# Mutations in a minibinder against a clostridial TerD domain protein

The target was a TerD domain-containing protein from Clostridium, and the sequence used may cover only one of its domains.

Target: MKLKRGQKVSLNIDEKKLSKLVVALDWDINYSGSHEFDLDTSVFMVDFNKNTAEDRFIFYGNPRDKENSVVLGEDFNLVLKEYYDERIMIDLDLVPKEIEKLAITVTIYDGEKRGENFCHISNGVLRIIDSHGKNEIFSYEFNEGLRLETAVVVAEIYRYNKEWKINPVGNGFKGGLQALCKNYGIKTQ

Starting minibinder, 65 residues: SEVERELEFLLSEYIRAREAGDEEAMDFLFGAIFEIQFDYIMKNGKEVNKELEERIAKELGKRRR

Folding the sequences together gives this model.
């Protein structure tokens, strides 16, 4: 099912709870002159006070939480490895109850210094895939309307009435990862 | 280990299904392999066996769509 920006949908589909899923991300880079034009994926595990504890910020330097509810798939030889640019494995049943939402984000590494931004990205898509690895449940094209931004909140998976829902957000930020950290209440040491 | 033997078996069955042109069996075996990989990573924080799973990814990475 193709989602639009702000189209909030339940992850309980036909009375079946989707708890084990993969968030898959794809894009094309239109700027062919740099090997260092890289996108990084992160997840902010945000509590009900709108804060993200340091160990709840999931990125390449902290690739999983201690409950293994959110795990970056970059280093694993999953059968999906050749199909998508990035994969995030999630088990919603393992997400601690104090966590309100999972913010799925993409940043352009060092983009401000290099003049690299989302104008150089096309065909950015987030997909929700079931734990069998072949059933795409939802998709969202996230780079429409992004221009000079260097970070984006692609989607948020959040608690609502004892279930999980997804919101395609598509909010762009200048200032890269730092802007995202501020937005989600990460306190730097 | 038992999980490694199961993955090796499923890989061999996938290759046989591919040789036979059995797309339904290939799709089932793809899902079975991925579910084992997913559950193991989420439980243990690591791959079952890097070399074996590299072979699996190579063999299944060009699966029909």
């Amino acid at each position: 099912m193709k989602l639009k920006r702000g189209q909030k949908v339940s992850l309980n589909i036909d009375e079946k709870k989707l708890s084990k899923l993969v968030v898959a991300l794809d894009w094309d880079i239109n700027y062919s002159g740099s090997h260092e034009f890289d996108l990084d994926t992160s997840v902010f595990m945000v509590d009900f006070n709108k804060n993200t504890a340091e160990d709840r910020f999931i990125f390449y330097g902290n690739p999983r939480d201690k409950e293994n509810s959110v795990v970056l798939g970059e280093d694993f030889n999953l059968v999906l490895k050749e199909y998508y640019d990035e994969r995030i494995m999630i088990d919603l049943d393992l997400v601690p109850k104090e966590i309100e939402k999972l913010a799925i984000t993409v940043t352009i590494y060092d983009g401000e210094k290099r003049g690299e931004n989302f104008c150089h990205i096309s065909n950015g898509v987030l997909r929700i895939i079931d734990s069998h690895g072949k059933n795409e449940i939802f998709s969202y094209e996230f780079n429409e309307g992004l221009r000079l931004e260097t970070a984006v909140v692609v989607a948020e998976i959040y608690r609502y009435n004892k279930e999980w829902k997804i919101n395609p957000v598509g909010n762009g930020f200048k200032g890269g990862l730092q802007a995202l950290c501020k937005n989600y209440g990460i306190k730097t040491q | 280990s038992e999980v490694e033997r199961e993955l090796e078996f499923l890989l061999s069955e996938y290759i046989r299904a591919r040789e036979a042109g059995d797309e339904e069996a290939m799709d089932f075996l793809f899902g079975a392999i991925f579910e084992i990989q997913f559950d193991y990573i989420m439980k243990n924080g690591k791959e079952v066996n890097k070399e074996l799973e590299e072979r699996i990814a190579k063999e299944l990475g060009k699966r029909r769509r």

The target site combined hydrophobic strand residues (Leu21, Val22, Val71, Met89) with a largely helical stretch bearing Phe76, Leu78, Val79 and Tyr83. Lys20 and the loop from Ser131 to Lys134 supplied polar and charged groups. The starting binder engaged it mainly through helix 2. All structures and binding outcomes were computed, and none was confirmed by experiment.

## 1. Glu35→Ala, Phe38→Gly and Glu53→Arg

With Glu35→Ala and Phe38→Gly in helix 2 and Glu53→Arg in helix 3, predicted binding was much weaker than for the starting design. Binder Phe38 had rested against target Lys20, Leu21, Val22 and Met89, a surface that glycine could not cover. The binder shifted, and its Phe30 and Phe34 lost contact with target Val79. Removal of the ring was the likeliest cause, although the mutations were not separated.

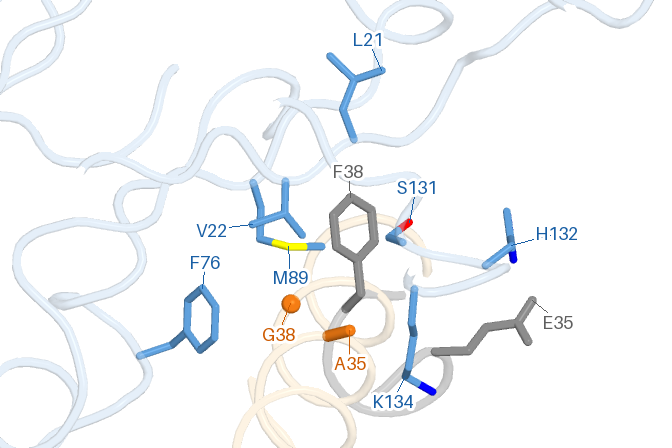
Phe38→Gly and Glu35→Ala near target Val22, Met89 and Ser131, with old side chains in gray, new ones in orange and target residues in blue. Dashes in these pictures mark polar contacts in a single prediction; the text goes by what most predictions agree on, which may be fewer bonds.

## 2. Gly31→Leu, Gln37→Leu and Ile41→Met

Together, Gly31→Leu, Gln37→Leu and Ile41→Met in helix 2 were expected to reduce affinity greatly. In the starting binder, Gly31 lay near target His132, Gln37 hydrogen-bonded to the target backbone, and Ile41 sat against target Phe76, Leu78 and Met89. The mutant could not be placed reliably, so no new contacts could explain the loss.

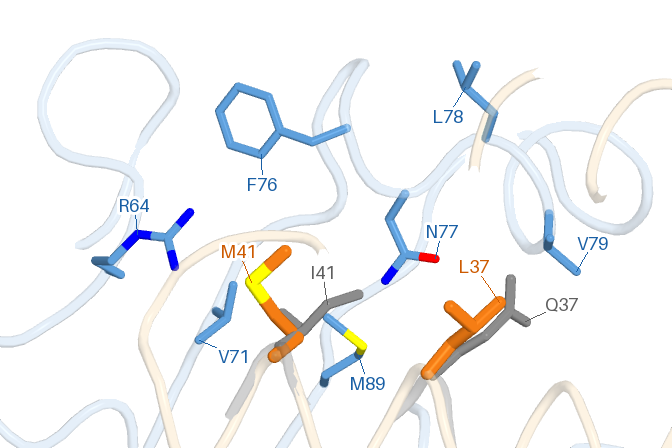
Ile41→Met and Gln37→Leu beside target Phe76, Asn77, Val79 and Met89.

## 3. Gln37→Met, Glu47→Leu and Leu60→Ile

Combining Gln37→Met in helix 2, Glu47→Leu in the following loop and Leu60→Ile in helix 3 gave a higher predicted affinity. Binder Gln37 and Glu47 had both hydrogen-bonded to target Asn77. Their replacements made nonpolar contacts instead, Met37 with target Val79 and Leu47 with target Phe76 and Leu78. Binder Ile60 stayed against target Val79 but lacked the earlier backbone hydrogen bond to Tyr83.

Covering this hydrophobic stretch may have outweighed the lost hydrogen bonds, though no single mutation could be credited. This mutant replaced the starting design as the current lead.

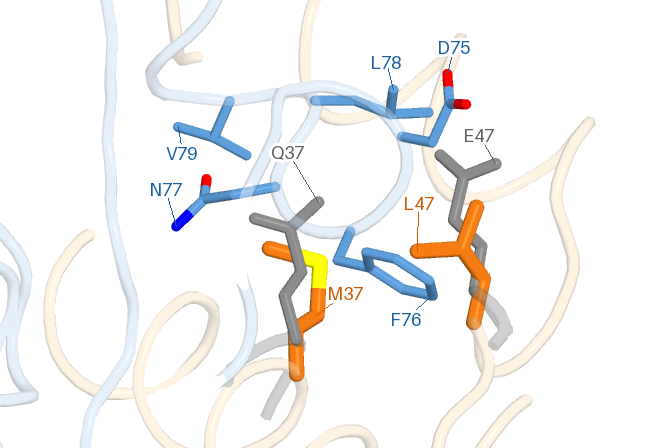
Glu47→Leu and Gln37→Met alongside target Phe76, Asn77, Leu78 and Val79.

## 4. Glu53→Val

After Glu53→Val in helix 3, predicted affinity fell far below that of the current lead. Valine settled against target Leu78, which glutamate had only grazed, but binder Leu47 lost its own contact with that residue. Binder Glu35 also lost a hydrogen bond to target Ser131. The added nonpolar contact may have come at the expense of a better arrangement nearby.

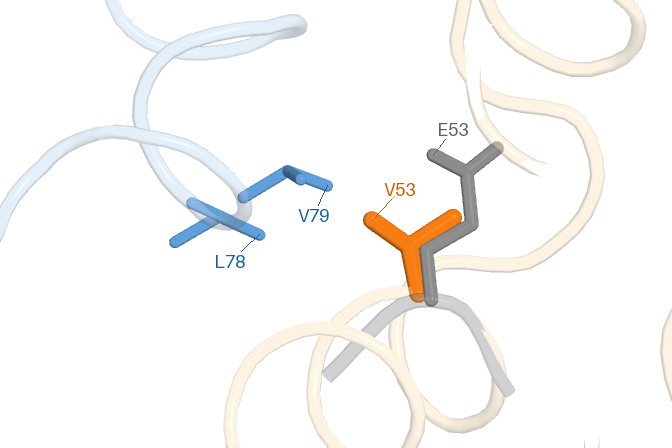
Glu53→Val with target Leu78 and Val79.

## 5. Glu35→Gln, Ile41→Phe and Ile60→Phe

The mutant carrying Glu35→Gln, Ile41→Phe and Ile60→Phe was expected to be a much weaker binder. In helix 2, Gln35 kept the hydrogen bond to target His132 but not that to Ser131, and Phe41 reached target Asp75 instead of Met89. In helix 3, Phe60 still met target Val79. The rings may have fitted poorly in spaces suited to isoleucine, but their individual effects were unresolved.

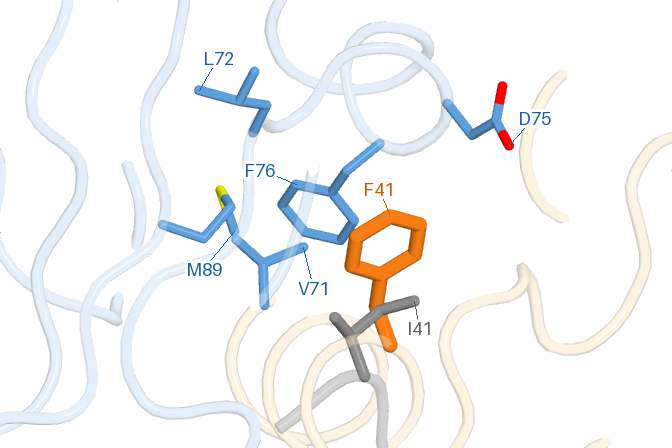
Ile41→Phe among target Val71, Asp75, Phe76 and Met89.

## 6. Lys50→Ser

Lys50→Ser in helix 3 left predicted affinity essentially unchanged. Both side chains made only marginal contact with target Leu78, suggesting that the position contributed little. A backbone hydrogen bond appeared between binder Lys62 and target Val79 without evident benefit, and the mutation was not kept.

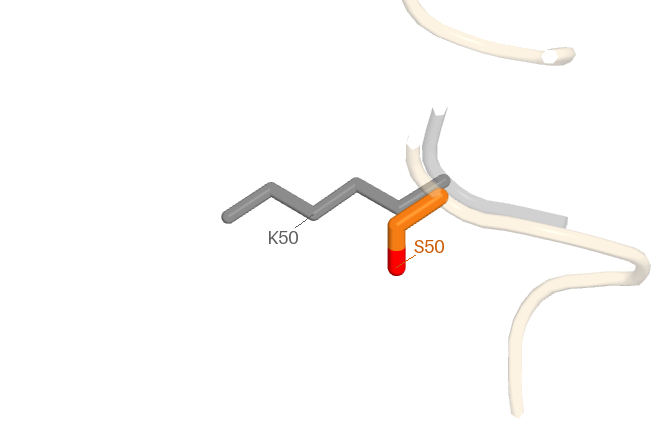
Lys50→Ser, with no target residue near enough to be drawn.

## 7. Asp39→Glu

With Asp39→Glu in helix 2, predicted binding was about the same. Aspartate had formed a salt bridge with target Lys20, whereas the longer glutamate simply lay against it. The exact geometry of this charge pair therefore seemed unimportant. The current lead retained aspartate.

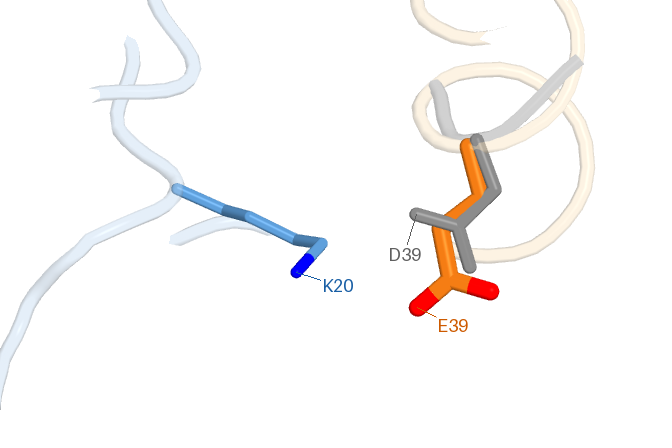
Asp39→Glu next to target Lys20.

## 8. Arg64→Trp

Arg64→Trp, in the binder's C-terminal tail, was expected to reduce affinity. Tryptophan kept a hydrogen bond to target Tyr84 and spread onto Leu80, Ile129 and Gly133, but lost arginine's hydrogen bond to the backbone of target Lys134. Binder Arg63 also ended up near that lysine. Repulsion and lost polar contacts may have outweighed the broader packing.

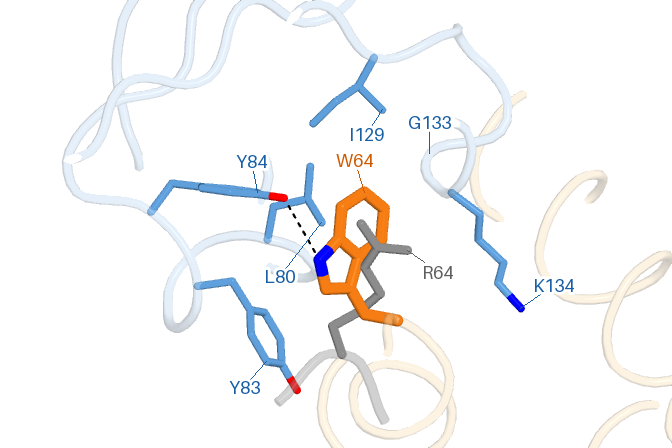
Arg64→Trp with target Leu80, Tyr83, Tyr84 and Lys134.

## 9. Ile56→Tyr

Introducing Ile56→Tyr into helix 3 made predicted binding far weaker. Tyrosine leaned on target Val79, which isoleucine had scarcely reached. Meanwhile, binder Leu47 left target Leu78, and binder Glu35 and Phe38 lost contacts with target Ser131. As with Glu53→Val, new packing from helix 3 appeared to unsettle the existing interface.

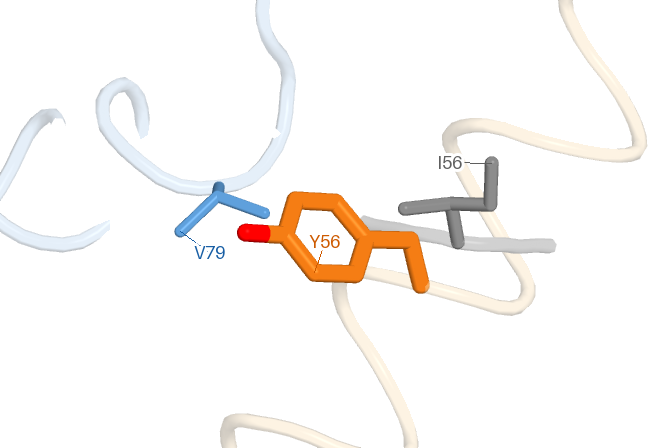
Ile56→Tyr beside target Val79.

## 10. Glu54→Ser

The helix 3 mutation Glu54→Ser made no appreciable difference to predicted affinity. Neither residue did more than brush target Leu78, consistent with a peripheral position. The mutation was not carried forward.

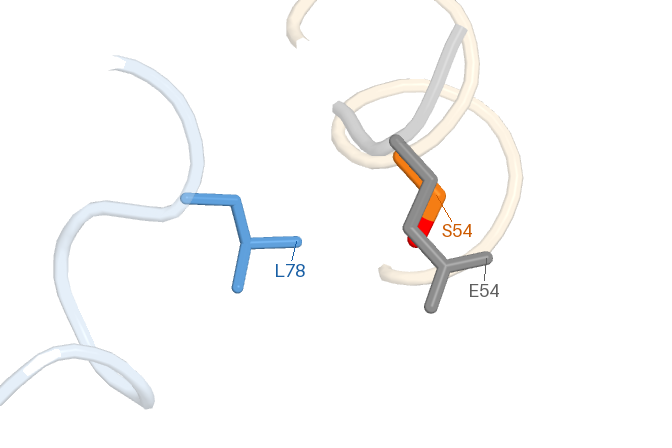
Glu54→Ser near target Leu78.

## 11. Glu35→Arg

On reversing a charge in helix 2 with Glu35→Arg, predicted affinity rose. Glutamate had hydrogen-bonded to target Ser131 and His132. Arginine kept the bond to Ser131, still lay against His132 and extended to target Lys20, despite their like charges. In the tail, binder Lys62 gained hydrogen bonds to the target backbone at Val79 and Gly133, and binder Arg64 gained a salt bridge with target Asp26.

Arginine's longer reach and the better-anchored tail may together have offset any repulsion. This mutant became the current lead.

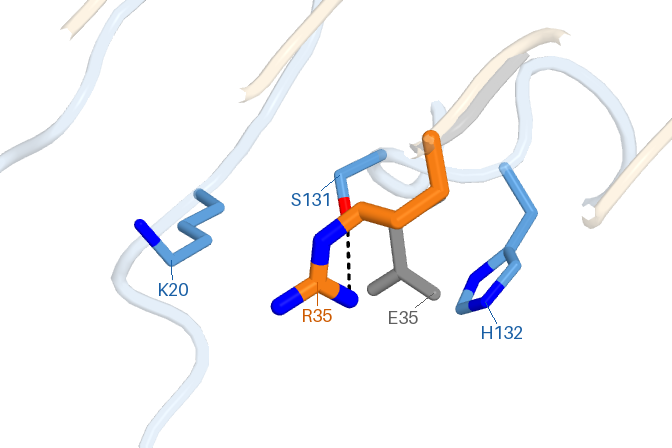
Glu35→Arg with target Lys20, Ser131 and His132.

## 12. Met42→Phe

For Met42→Phe in helix 2, predicted affinity was much lower than for the current lead. Both residues contacted target Met89, Ile90 and Asp91, but phenylalanine exchanged Val71 for Lys20. That target lysine lost its packing with binder Arg35 and its salt bridge with binder Asp39. The rigid ring probably disturbed a region that flexible methionine could fit.

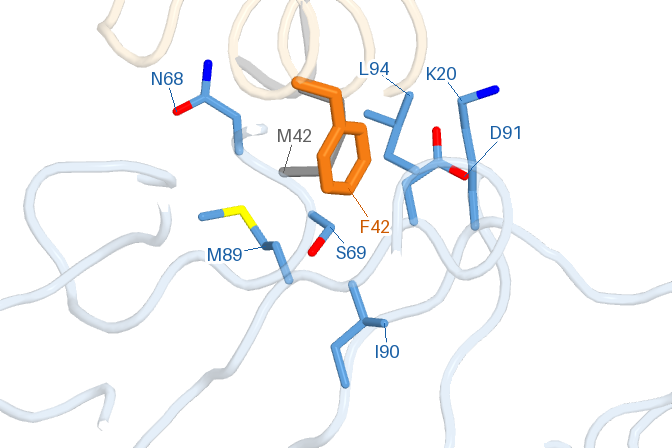
Met42→Phe among target Lys20, Met89, Ile90 and Asp91.

## 13. Phe28→Asp, Ile60→Arg and Gly61→Ala

Phe28→Asp, Ile60→Arg and Gly61→Ala produced what was expected to be a far weaker binder, with no dependable binding geometry. Binder Phe28 in helix 2 had made no consistent target contact, while Ile60 rested on target Val79 and Gly61, just beyond helix 3, skimmed it. Placing a charge against valine was plausibly unfavorable, but effects on the binder's own fold could not be excluded.

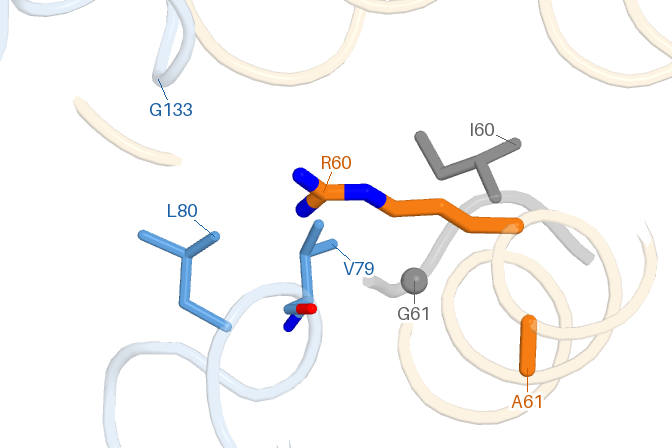
Ile60→Arg and Gly61→Ala, superimposed on the earlier design's pose, with target Val79, Leu80 and Gly133.

## 14. Gly31→Lys, Met42→Gln and Glu54→Asn

When Gly31→Lys, Met42→Gln and Glu54→Asn were combined, predicted affinity fell steeply and the binder's placement became uncertain. Binder Gly31 had been close to target His132 and Lys134, where lysine could add crowding and repulsion. Glutamine at binder position 42 would offer a polar group to target Val71 and Met89. Either seemed a likelier cause than the change at peripheral position 54, though neither was tested alone.

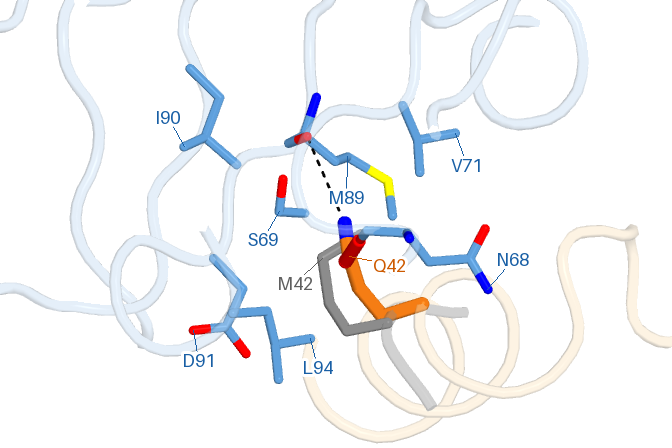
Met42→Gln with target Val71, Met89, Ile90 and Asp91.

## 15. Asn44→Met

Asn44→Met, at the end of helix 2, gave weaker predicted binding. Both residues only grazed target Asn68, so local contacts did not explain the result. Farther away, binder Lys62 lost contacts with target Val79, Tyr83 and Gly133, which may have contributed.

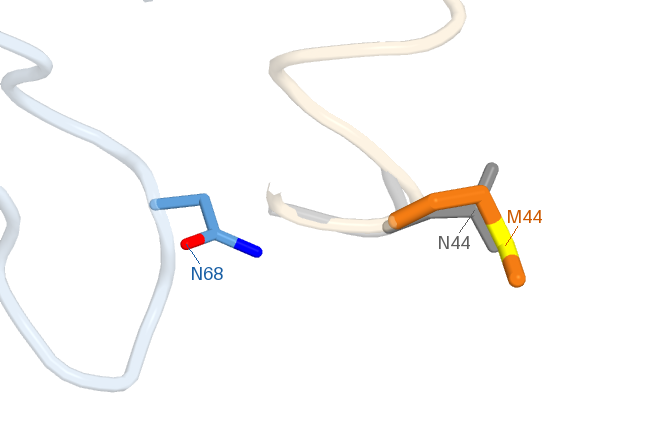
Asn44→Met beside target Asn68.

## 16. Ile41→Leu, Glu53→Asp and Arg64→Ala

The combination of Ile41→Leu, Glu53→Asp and Arg64→Ala was expected to reduce affinity sharply. Binder Leu41 kept isoleucine's partners, and Asp53 had no consistent target contact. In the tail, Ala64 still touched target Tyr83 but lost arginine's hydrogen bond to its backbone and the salt bridges with target Asp26 and Asp85. Loss of this anchoring was a plausible cause, although the other mutations may have shared in it.

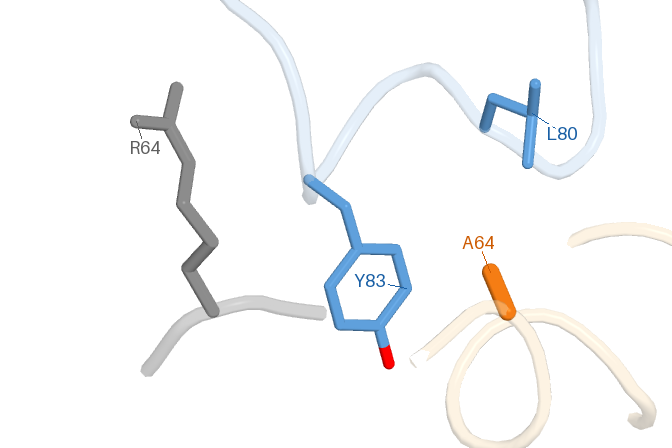
Arg64→Ala with target Leu80 and Tyr83, the earlier binder superimposed on the new pose.

## Final design and interface preferences

The best design was mutant 11, which carried Glu35→Arg, Gln37→Met, Glu47→Leu and Leu60→Ile. Its interface was modelled with confidence, and its predicted binding was much stronger than that of the starting design.

Final sequence: SEVERELEFLLSEYIRAREAGDEEAMDFLFGAIFRIMFDYIMKNGKLVNKELEERIAKEIGKRRR

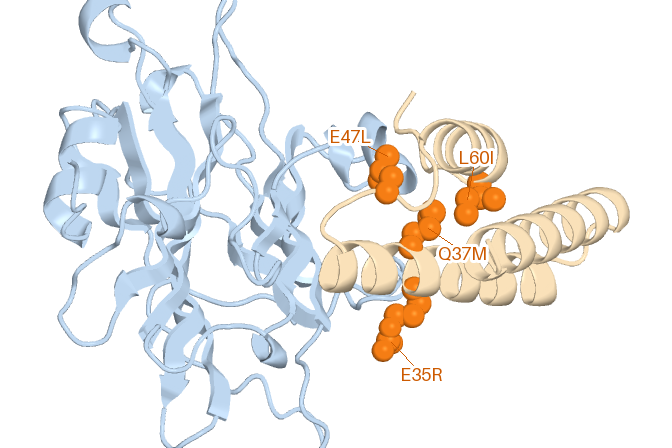
The whole final complex, with the target in pale blue, the binder in pale orange and side chains that differ from the start as orange spheres.

The predictions favored a hydrophobic face on binder helix 2. Aromatic Phe30, Phe34 and Phe38 covered the surface around target Val22, Val79 and Gly133, while nonaromatic Ile41 and Met42 met target Val71 and Met89. Binder Met37, Leu47 and Ile60, favored as a group, extended the nonpolar contact across target Phe76, Leu78 and Val79.

Around this core, the predictions favored arginine at binder position 35, facing target Ser131 and His132, and at position 64, facing target Asp26 and Asp85. Either acidic residue served at binder position 39, and positions 50 and 54 tolerated serine.

They argued against aromatic replacements at binder positions 42, 56 and 64, valine at 53 and methionine at 44. On the less direct evidence of combined mutations, they also disfavored removing Phe38, enlarging Gly31, or putting polar or charged side chains at positions 42 and 60. Extra packing tended to lower predicted affinity when it displaced contacts elsewhere in the interface.